# An antibody Fv against a DUF4440 domain-containing protein

The starting design was an antibody Fv that sat across two patches of a DUF4440 domain-containing protein from an unclassified Pseudonocardia. All structures and binding outcomes described here were computed, not measured.

Target sequence: MVMNPTLADPSPGAALIHALAGADRDAARGLLAPDLVFRALLPPLVVELDDRERVLDLLAGWFPPGGVEELEEVGSGTVLDRHRVSYRVRWHDAAGDRFVFEQQAYYDVGDAGITWMHLLCTGHRSLPEKGER

Starting design: VH: QVQLQQSGADLVRPGASVKLSCTASGFFYYLDFMHWVKQRPEQGLEWIGRINLDYGRTKYAPKFQDKATLTADTSSNTAYLQLSSLTSEDTAVYYCGRPYYDGSWGQGTTLTVSS VL: DIVMTQSQKLMSTSVGDRVSITCKASQIVRSKLAWYQQKPGQSPKPLIYLGFLRLTGVPDRFTGSGSGTDFTLTINNVQSDDLADYFCLQEFSTPLTFGAGTKLELK

This is the structural model for those sequences.
Amino acid sequence: MVMNPTLADPSPGAALIHALAGADRDAARGLLAPDLVFRALLPPLVVELDDRERVLDLLAGWFPPGGVEELEEVGSGTVLDRHRVSYRVRWHDAAGDRFVFEQQAYYDVGDAGITWMHLLCTGHRSLPEKGER
Amino acid sequence: QVQLQQSGADLVRPGASVKLSCTASGFFYYLDFMHWVKQRPEQGLEWIGRINLDYGRTKYAPKFQDKATLTADTSSNTAYLQLSSLTSEDTAVYYCGRPYYDGSWGQGTTLTVSS
Amino acid sequence: DIVMTQSQKLMSTSVGDRVSITCKASQIVRSKLAWYQQKPGQSPKPLIYLGFLRLTGVPDRFTGSGSGTDFTLTINNVQSDDLADYFCLQEFSTPLTFGAGTKLELK
Repeated sequence: MVMNPTLADPSPGAALIHALAGADRDAARGLLAPDLVFRALLPPLVVELDDRERVLDLLAGWFPPGGVEELEEVGSGTVLDRHRVSYRVRWHDAAGDRFVFEQQAYYDVGDAGITWMHLLCTGHRSLPEKGER
Repeated sequence: QVQLQQSGADLVRPGASVKLSCTASGFFYYLDFMHWVKQRPEQGLEWIGRINLDYGRTKYAPKFQDKATLTADTSSNTAYLQLSSLTSEDTAVYYCGRPYYDGSWGQGTTLTVSS
Repeated sequence: DIVMTQSQKLMSTSVGDRVSITCKASQIVRSKLAWYQQKPGQSPKPLIYLGFLRLTGVPDRFTGSGSGTDFTLTINNVQSDDLADYFCLQEFSTPLTFGAGTKLELK
């Protein structure tokens, strides 16, 4: 899946997710402050990081090598003074098994990019083969 | 916490078949894959394959394609590993597990194949 | 198949030492690497997920580092309870593959 710039006026959160889905680590790095405060709840992990490269390792590792079938931005906006983004990703692994996950994130933006992010993830759920069931 | 309980140790003769079980219990909303692993001291840990517990799809390591059959009973949250045409090379401890999720493993089932 | 190489089969150490166990993948695994501890007669116990993330309940003296193809498990201030076999596992592609293991023992 490739981001369509003419359809997207991406917030930094949306831009980050499109960069990760396209395996563009340099673009994703450019959206994160070097010392951002990051927290996530991922099954089964509680994650707290303050190093951009570790955040990139985590987020890029969540996208598998088989490829993204569909990236759906479910919503974006603000809650009080926080930015938010939520998205759903359908993907397949190299063996052809299909999966979906959904994440929601709240974040702040400063001069050097995203400075604070809290993220929740559903975990990866299996899907039937297309046309099956 | 997901808990994985495996069937007890088994002693079988060469040429027979055996079916090992792994039952998931405890708190969980979703259990996608159950993986099976063989462990021998001289060969280390070997991934046998996985089964999707919802859809029944299986994937096997090539080495085990003609040796192992993975099945599941979703009503009882139980996965099965059937091993056929047993030889002494099948003597091992067999684990079921969830390496992608929480890394939990069953306690292992010792299979001994002996004349 | 992705080959996982743990070149150190056996490491001798003393309580209080710092130990580093290495694992090398034959191709890039995008940090989809786990570390497991196994004691005799027990099933593998997960320690590290995604190359560096400690699972809940794992002491902070265990740390994972590295990326791509070269990964390290470091145990600071080794305790007698840490004497075990340690395996890496790549979860990047099927078949899933394990390192041959590194046994940690007392001098």

Binder residues carry H: for the heavy chain or L: for the light chain, and target residues have no prefix. Numbering is sequential along each chain.

The heavy chain made the more polar contacts. H:Y30, H:D32, H:N52 and H:Y55 lined the target loop around S126, H:F33 rested on D97 and F99, and H:R50 and H:R57 paired with acidic side chains. The light chain placed L:L53 on the strand bearing L45 and V47, while L:F52 and L:K32 reached the neighboring helix.

## The polar loop and the helix face

Trial 1 introduced H:Y30W + H:D54E, which the model suggested had little effect on recognition of the target. Tryptophan lay against R125 as tyrosine had, and the longer acid exchanged a glancing contact with S126 for one with R125. The starting design remained the current lead.

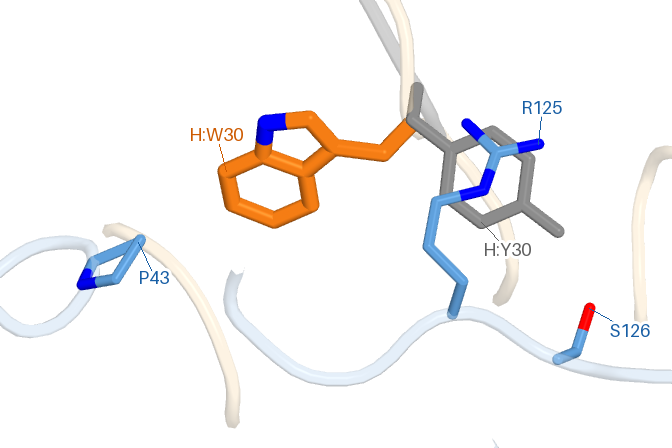
H:Y30W is shown near P43, R125 and S126, with the old side chain gray, the new one orange and target residues blue. Throughout, dashed lines are the polar contacts of just the one model drawn; the text goes by what most predictions agree on, which may be fewer bonds.

In trial 2, H:Y30G + H:D32E + H:R57L amounted to a large downgrade in predicted binding. The variant could not be placed reliably. It lacked the ring that had covered R125 and the charge that had paired with D97 and E132, and its acid facing S126 was longer. Any of these could have mattered.

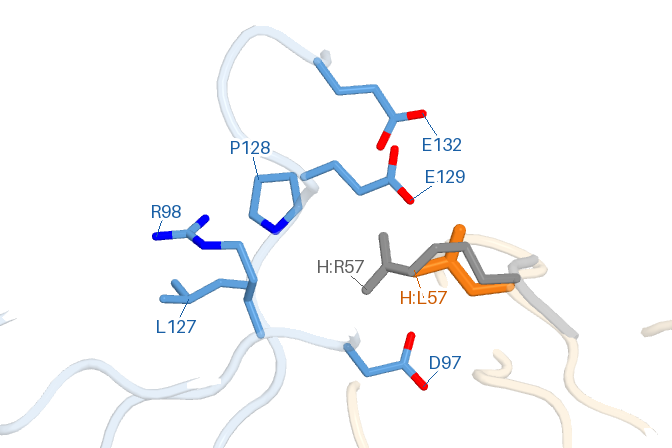
H:R57L is shown near D97, L127, E129 and E132, with the variant laid onto the earlier design's pose.

Trial 3 tested L:S31N + L:L50W + L:L53I, whose modelled hold was about as firm as the current lead's. Asparagine hydrogen-bonded to the D57 backbone, and tryptophan covered L58 and W62. However, isoleucine kept V47 without L45, and L:K32 stopped resting on G61. Gains and losses may have cancelled, and the mutations were not kept.

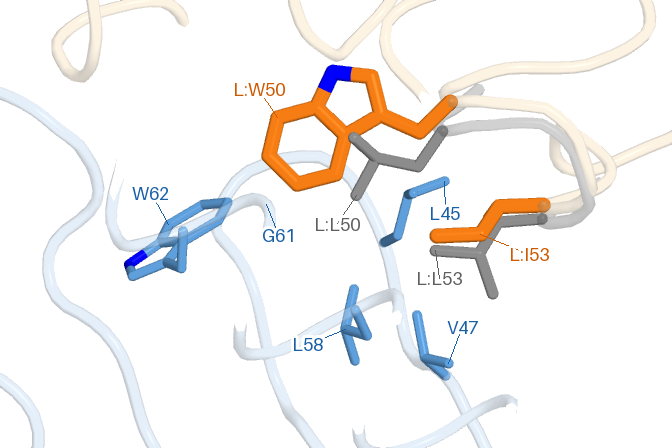
L:L53I and L:L50W are shown with L45, V47, L58, G61 and W62.

For trial 4, the model suggested that H:D32G + H:F33Y + L:Y49G severely hindered recognition. No dependable binding arrangement emerged. Glycine removed the side chain that had engaged S126 and a framework ring near L45, and may also have made the backbone more flexible. The hydroxyl added at H:33 could not be judged separately.

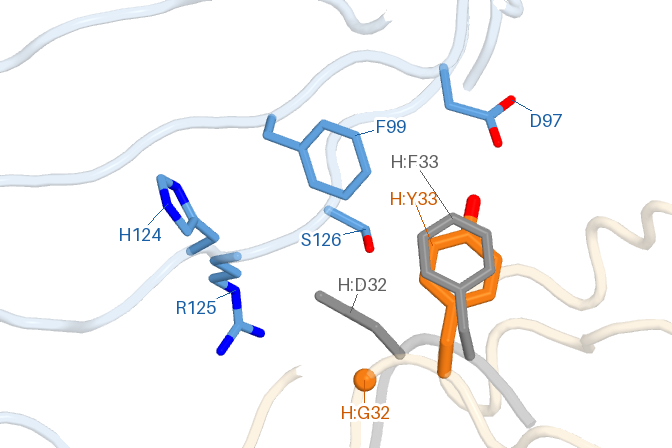
H:F33Y and H:D32G are shown with D97, F99, R125 and S126.

Trial 5, H:Y55N + H:R57Q, was a major predicted downgrade, again with no trustworthy placement. Tyrosine had spread across S126, L127 and P128, while arginine had bridged to D97 and E132. Neutral amides can form hydrogen bonds, but offer neither a broad ring nor a positive charge, which plausibly explained the result.

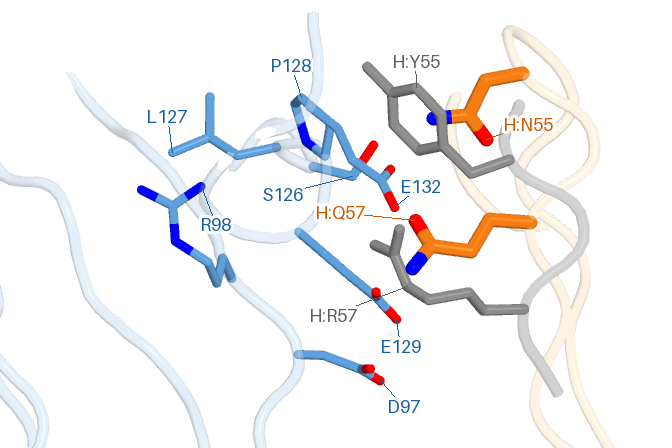
H:R57Q and H:Y55N are shown with D97, S126, L127, P128 and E132.

In trial 6, H:Y55F + L:L50I left the computed hold neither clearly firmer nor looser than the current lead's. Phenylalanine retained L127 and P128 but gave up S126 and R133, and isoleucine settled against L58. The tyrosine's hydrogen bond to R133 thus seemed dispensable in this combination. Neither mutation was adopted.

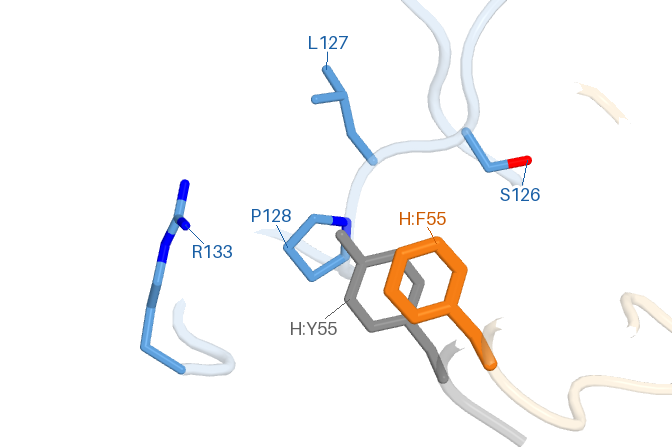
H:Y55F is shown with S126, L127, P128 and R133.

## The helix and the prolines beyond it

Trial 7 made H:D54E + L:K32R + L:S93T, which the model suggested enhanced recognition. Arginine preserved lysine's hydrogen bond to the G61 backbone and shifted its packing to P64, perhaps because its flat guanidinium group suited the proline ring. The glutamate only brushed R133, and the threonine grazed P65 and A94. No single mutation could be credited, and all three entered the current lead.

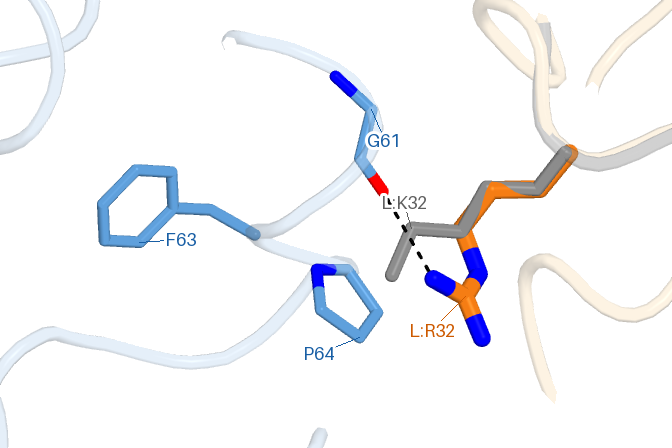
L:K32R is shown with G61, F63 and P64.

In trial 8, L:S31V + L:L50F was an upgrade to predicted binding. Valine pressed against D57, which serine had scarcely reached. Where leucine had contacted W62 in the current lead, phenylalanine spanned L58, G61 and W62, suggesting that a flat nonpolar ring covered this helix face more fully. L:F52 also regained a contact with D57 lost in trial 7. Both mutations were carried forward.

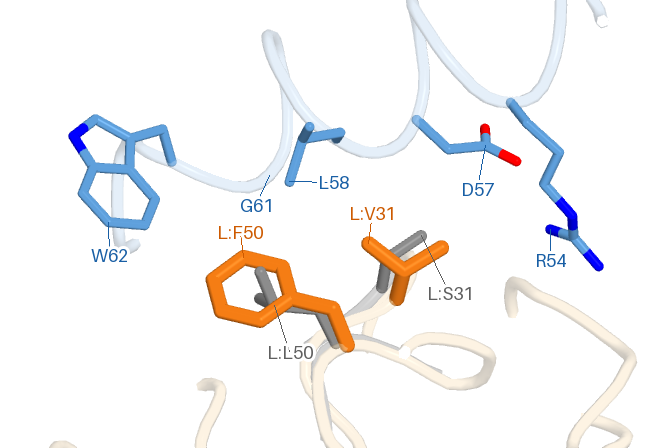
L:L50F and L:S31V are shown with D57, L58, G61 and W62.

Trial 9 tested L:R30L + L:F52W, whose predicted hold was far looser than the current lead's. Leucine could not replace arginine's hydrogen bond to the F63 backbone and merely skimmed P65. Tryptophan met L49, R54 and D57 just as phenylalanine had, so its contacts revealed no penalty. Elsewhere, H:R57 lost a salt bridge with E129.

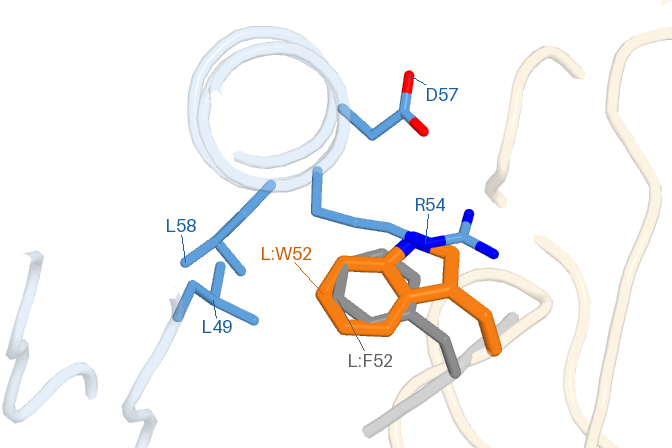
L:F52W is shown with L49, R54, D57 and L58.

For trial 10, the model suggested that L:R30Y + L:F50Y hindered recognition. Tyrosine at L:30 traded the F63 hydrogen bond for contact with P65. At L:50, tyrosine kept only W62, and the nearby contacts of L:V31 with D57 and L:R32 with P64 disappeared. A hydroxyl may have fitted poorly on this nonpolar patch, although either mutation could have been responsible.

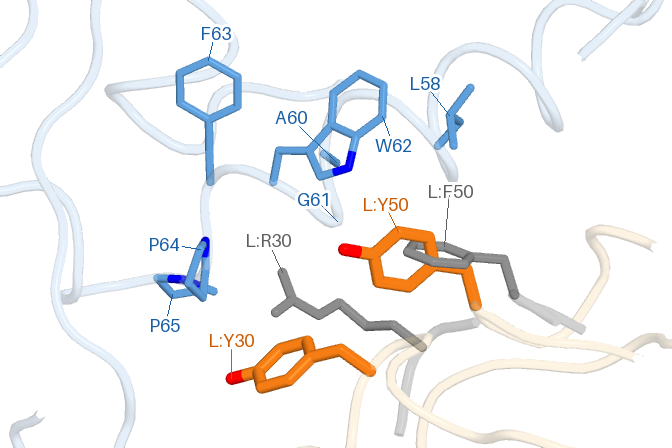
L:F50Y and L:R30Y are shown with L58, W62, F63 and P65.

Trial 11, H:Y30W + H:D32N + L:F50L, counted as a downgrade in modelled binding. Both heavy-chain positions lost hydrogen bonds to the S126 backbone, although asparagine still bonded to the serine side chain. Returning to leucine at L:50 uncovered L58 and G61. Because both patches changed together, the cost could not be assigned to one.

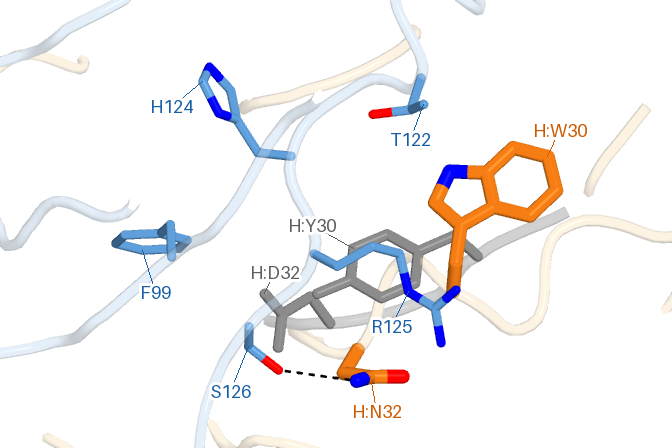
H:D32N and H:Y30W are shown with F99, H124, R125 and S126.

## The strand beside the helix

In trial 12, H:Y101R + L:L53I gave a firmer predicted hold than the current lead's. Leucine had by then been resting on V47 alone, whereas isoleucine reached L45, V47 and L58. L:F50 gained L45 and L:Y49 gained P44, while the arginine made only marginal contacts. Isoleucine had shown no such reach beside tryptophan in trial 3, so its fit probably depended on its neighbors. The pair joined the current lead.

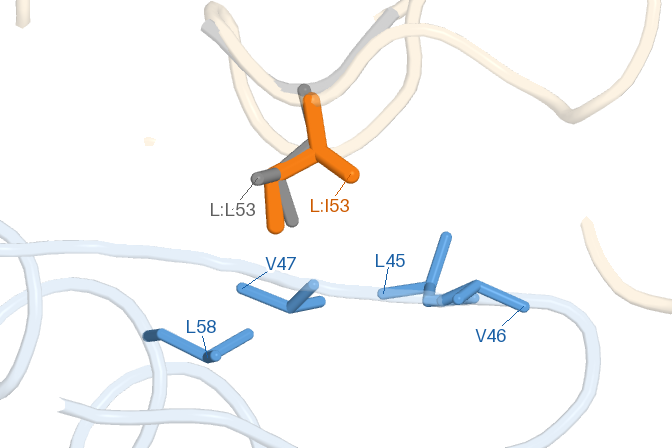
L:L53I is shown with L45, V46, V47 and L58.

Trial 13 introduced H:N52Q + L:F52Y, which the model suggested greatly hindered recognition. Glutamine still hydrogen-bonded to S126, but H:Y30 and H:Y55 lost their contacts with that residue, perhaps displaced by the longer side chain. Tyrosine exchanged packing against D57 for a hydrogen bond to the R54 backbone. These modest shifts did not fully explain so large a decline.

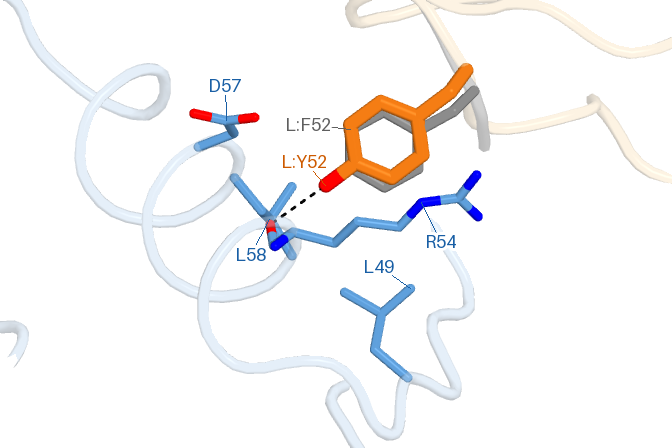
L:F52Y is shown with L49, R54, D57 and L58.

## The acidic patch and the S126 loop

In trial 14, H:Y55N + H:Y100W + L:R30L was a downgrade to computed binding. Asparagine made no lasting contact where tyrosine had covered S126 through P128, and H:R57 lost its salt bridge with E129. Tryptophan reached H124 and leucine reached P64, but these additions apparently did not compensate.

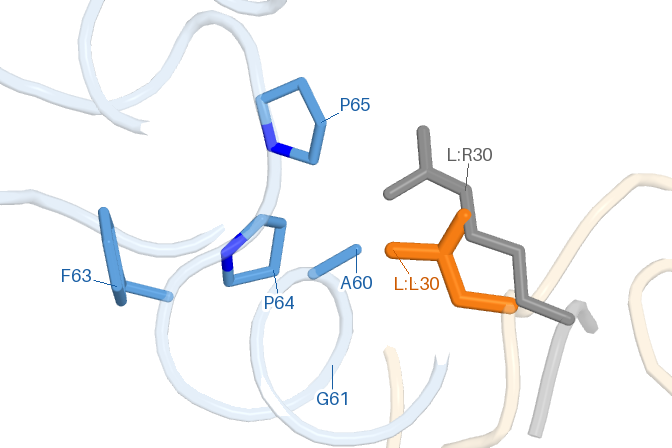
L:R30L is shown with F63, P64 and P65.

Trial 15 tested H:R50L + H:Y55D + L:F50L, whose expected hold was much looser than the current lead's. The variant's position on the target was uncertain. Leucine could not reproduce arginine's salt bridges with D93 and D97, and the other mutations removed rings from both patches. Aspartate might also have been repelled by the target's nearby acids.

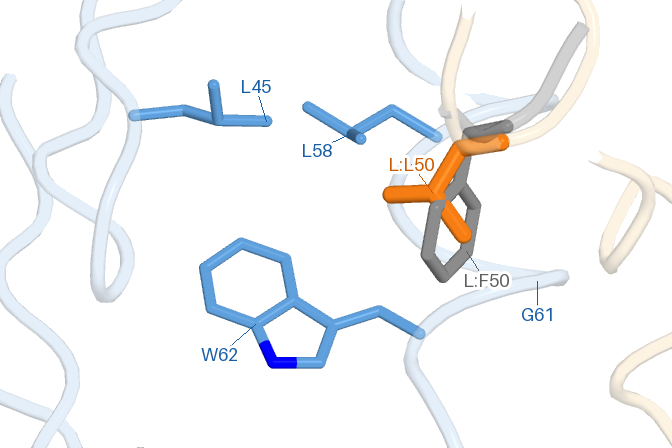
L:F50L is shown with L45, L58, G61 and W62.

For trial 16, the model suggested that H:R57N + L:F52W + L:I53L strongly hindered recognition. Asparagine offered a hydrogen bond to E129 in place of salt bridges with D97 and E129, and H:R50 lost its pairing with D93. Leucine retreated to V47, while tryptophan kept phenylalanine's partners. Both charge pairing and strand packing appeared to suffer.

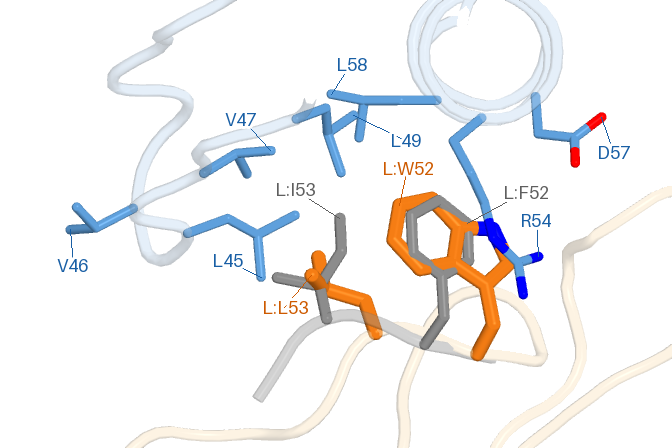
L:F52W and L:I53L are shown with L45, V47, L49, R54, D57 and L58.

Trial 17, H:D32Y + H:Y100F, amounted to a predicted downgrade. Tyrosine lay against F99 and H124 but surrendered aspartate's hydrogen bond to S126, and H:Y30 lost its bond to that residue's backbone. Position H:100 stayed at the fringe of P44. The added packing seemed a poor exchange for the polar contacts.

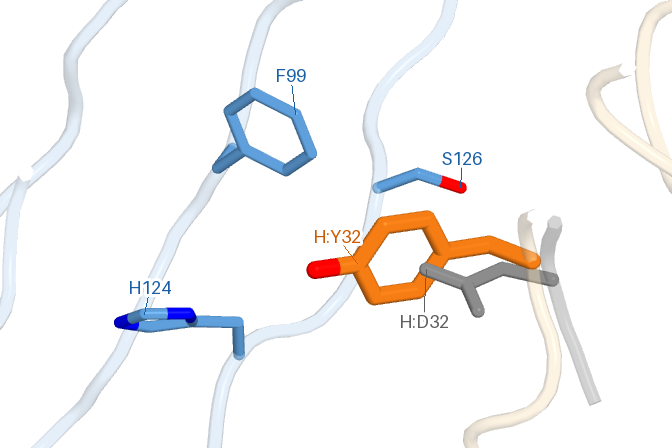
H:D32Y is shown with F99, H124 and S126.

## The whole interface

The best design was the one formed in trial 12, carrying H:D54E + H:Y101R + L:S31V + L:K32R + L:L50F + L:L53I + L:S93T. Its predicted binding was far better than the starting design's, and its interface was modelled with confidence.

Final design: VH: QVQLQQSGADLVRPGASVKLSCTASGFFYYLDFMHWVKQRPEQGLEWIGRINLEYGRTKYAPKFQDKATLTADTSSNTAYLQLSSLTSEDTAVYYCGRPYRDGSWGQGTTLTVSS VL: DIVMTQSQKLMSTSVGDRVSITCKASQIVRVRLAWYQQKPGQSPKPLIYFGFIRLTGVPDRFTGSGSGTDFTLTINNVQSDDLADYFCLQEFTTPLTFGAGTKLELK

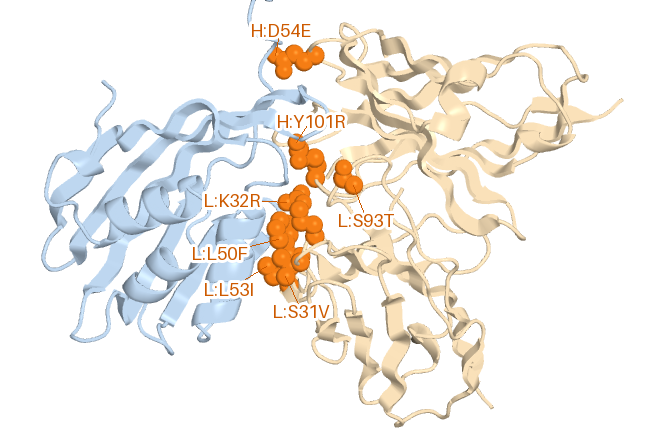
The final complex is shown with the target pale blue, the binder pale orange and the side chains that differ from the start as orange spheres.

On the heavy chain, the predictions favored preserving charge pairing and hydrogen bonds. Arginines at H:50 and H:57 met D93, D97 and E129, with H:F33 against F99. H:Y30 and the short polar side chains of H:D32 and H:N52 held S126. An aromatic ring at H:55, either tyrosine or phenylalanine, covered L127 and P128.

On the light chain, they favored close, mostly nonpolar packing over the strand and helix: valine at L:31, phenylalanine at L:50 and L:52, and isoleucine at L:53, supported by L:Y49. Arginine at L:32 engaged the G61 backbone and P64.

The predictions disfavored variants that neutralized H:R50 or H:R57, removed the ring at H:55, replaced H:D32, H:N52 or L:R30, enlarged L:F52, or exchanged L:F50 for leucine or tyrosine. Because every trial combined mutations, these cautions rested on groups of changes and remained inferences for any single position.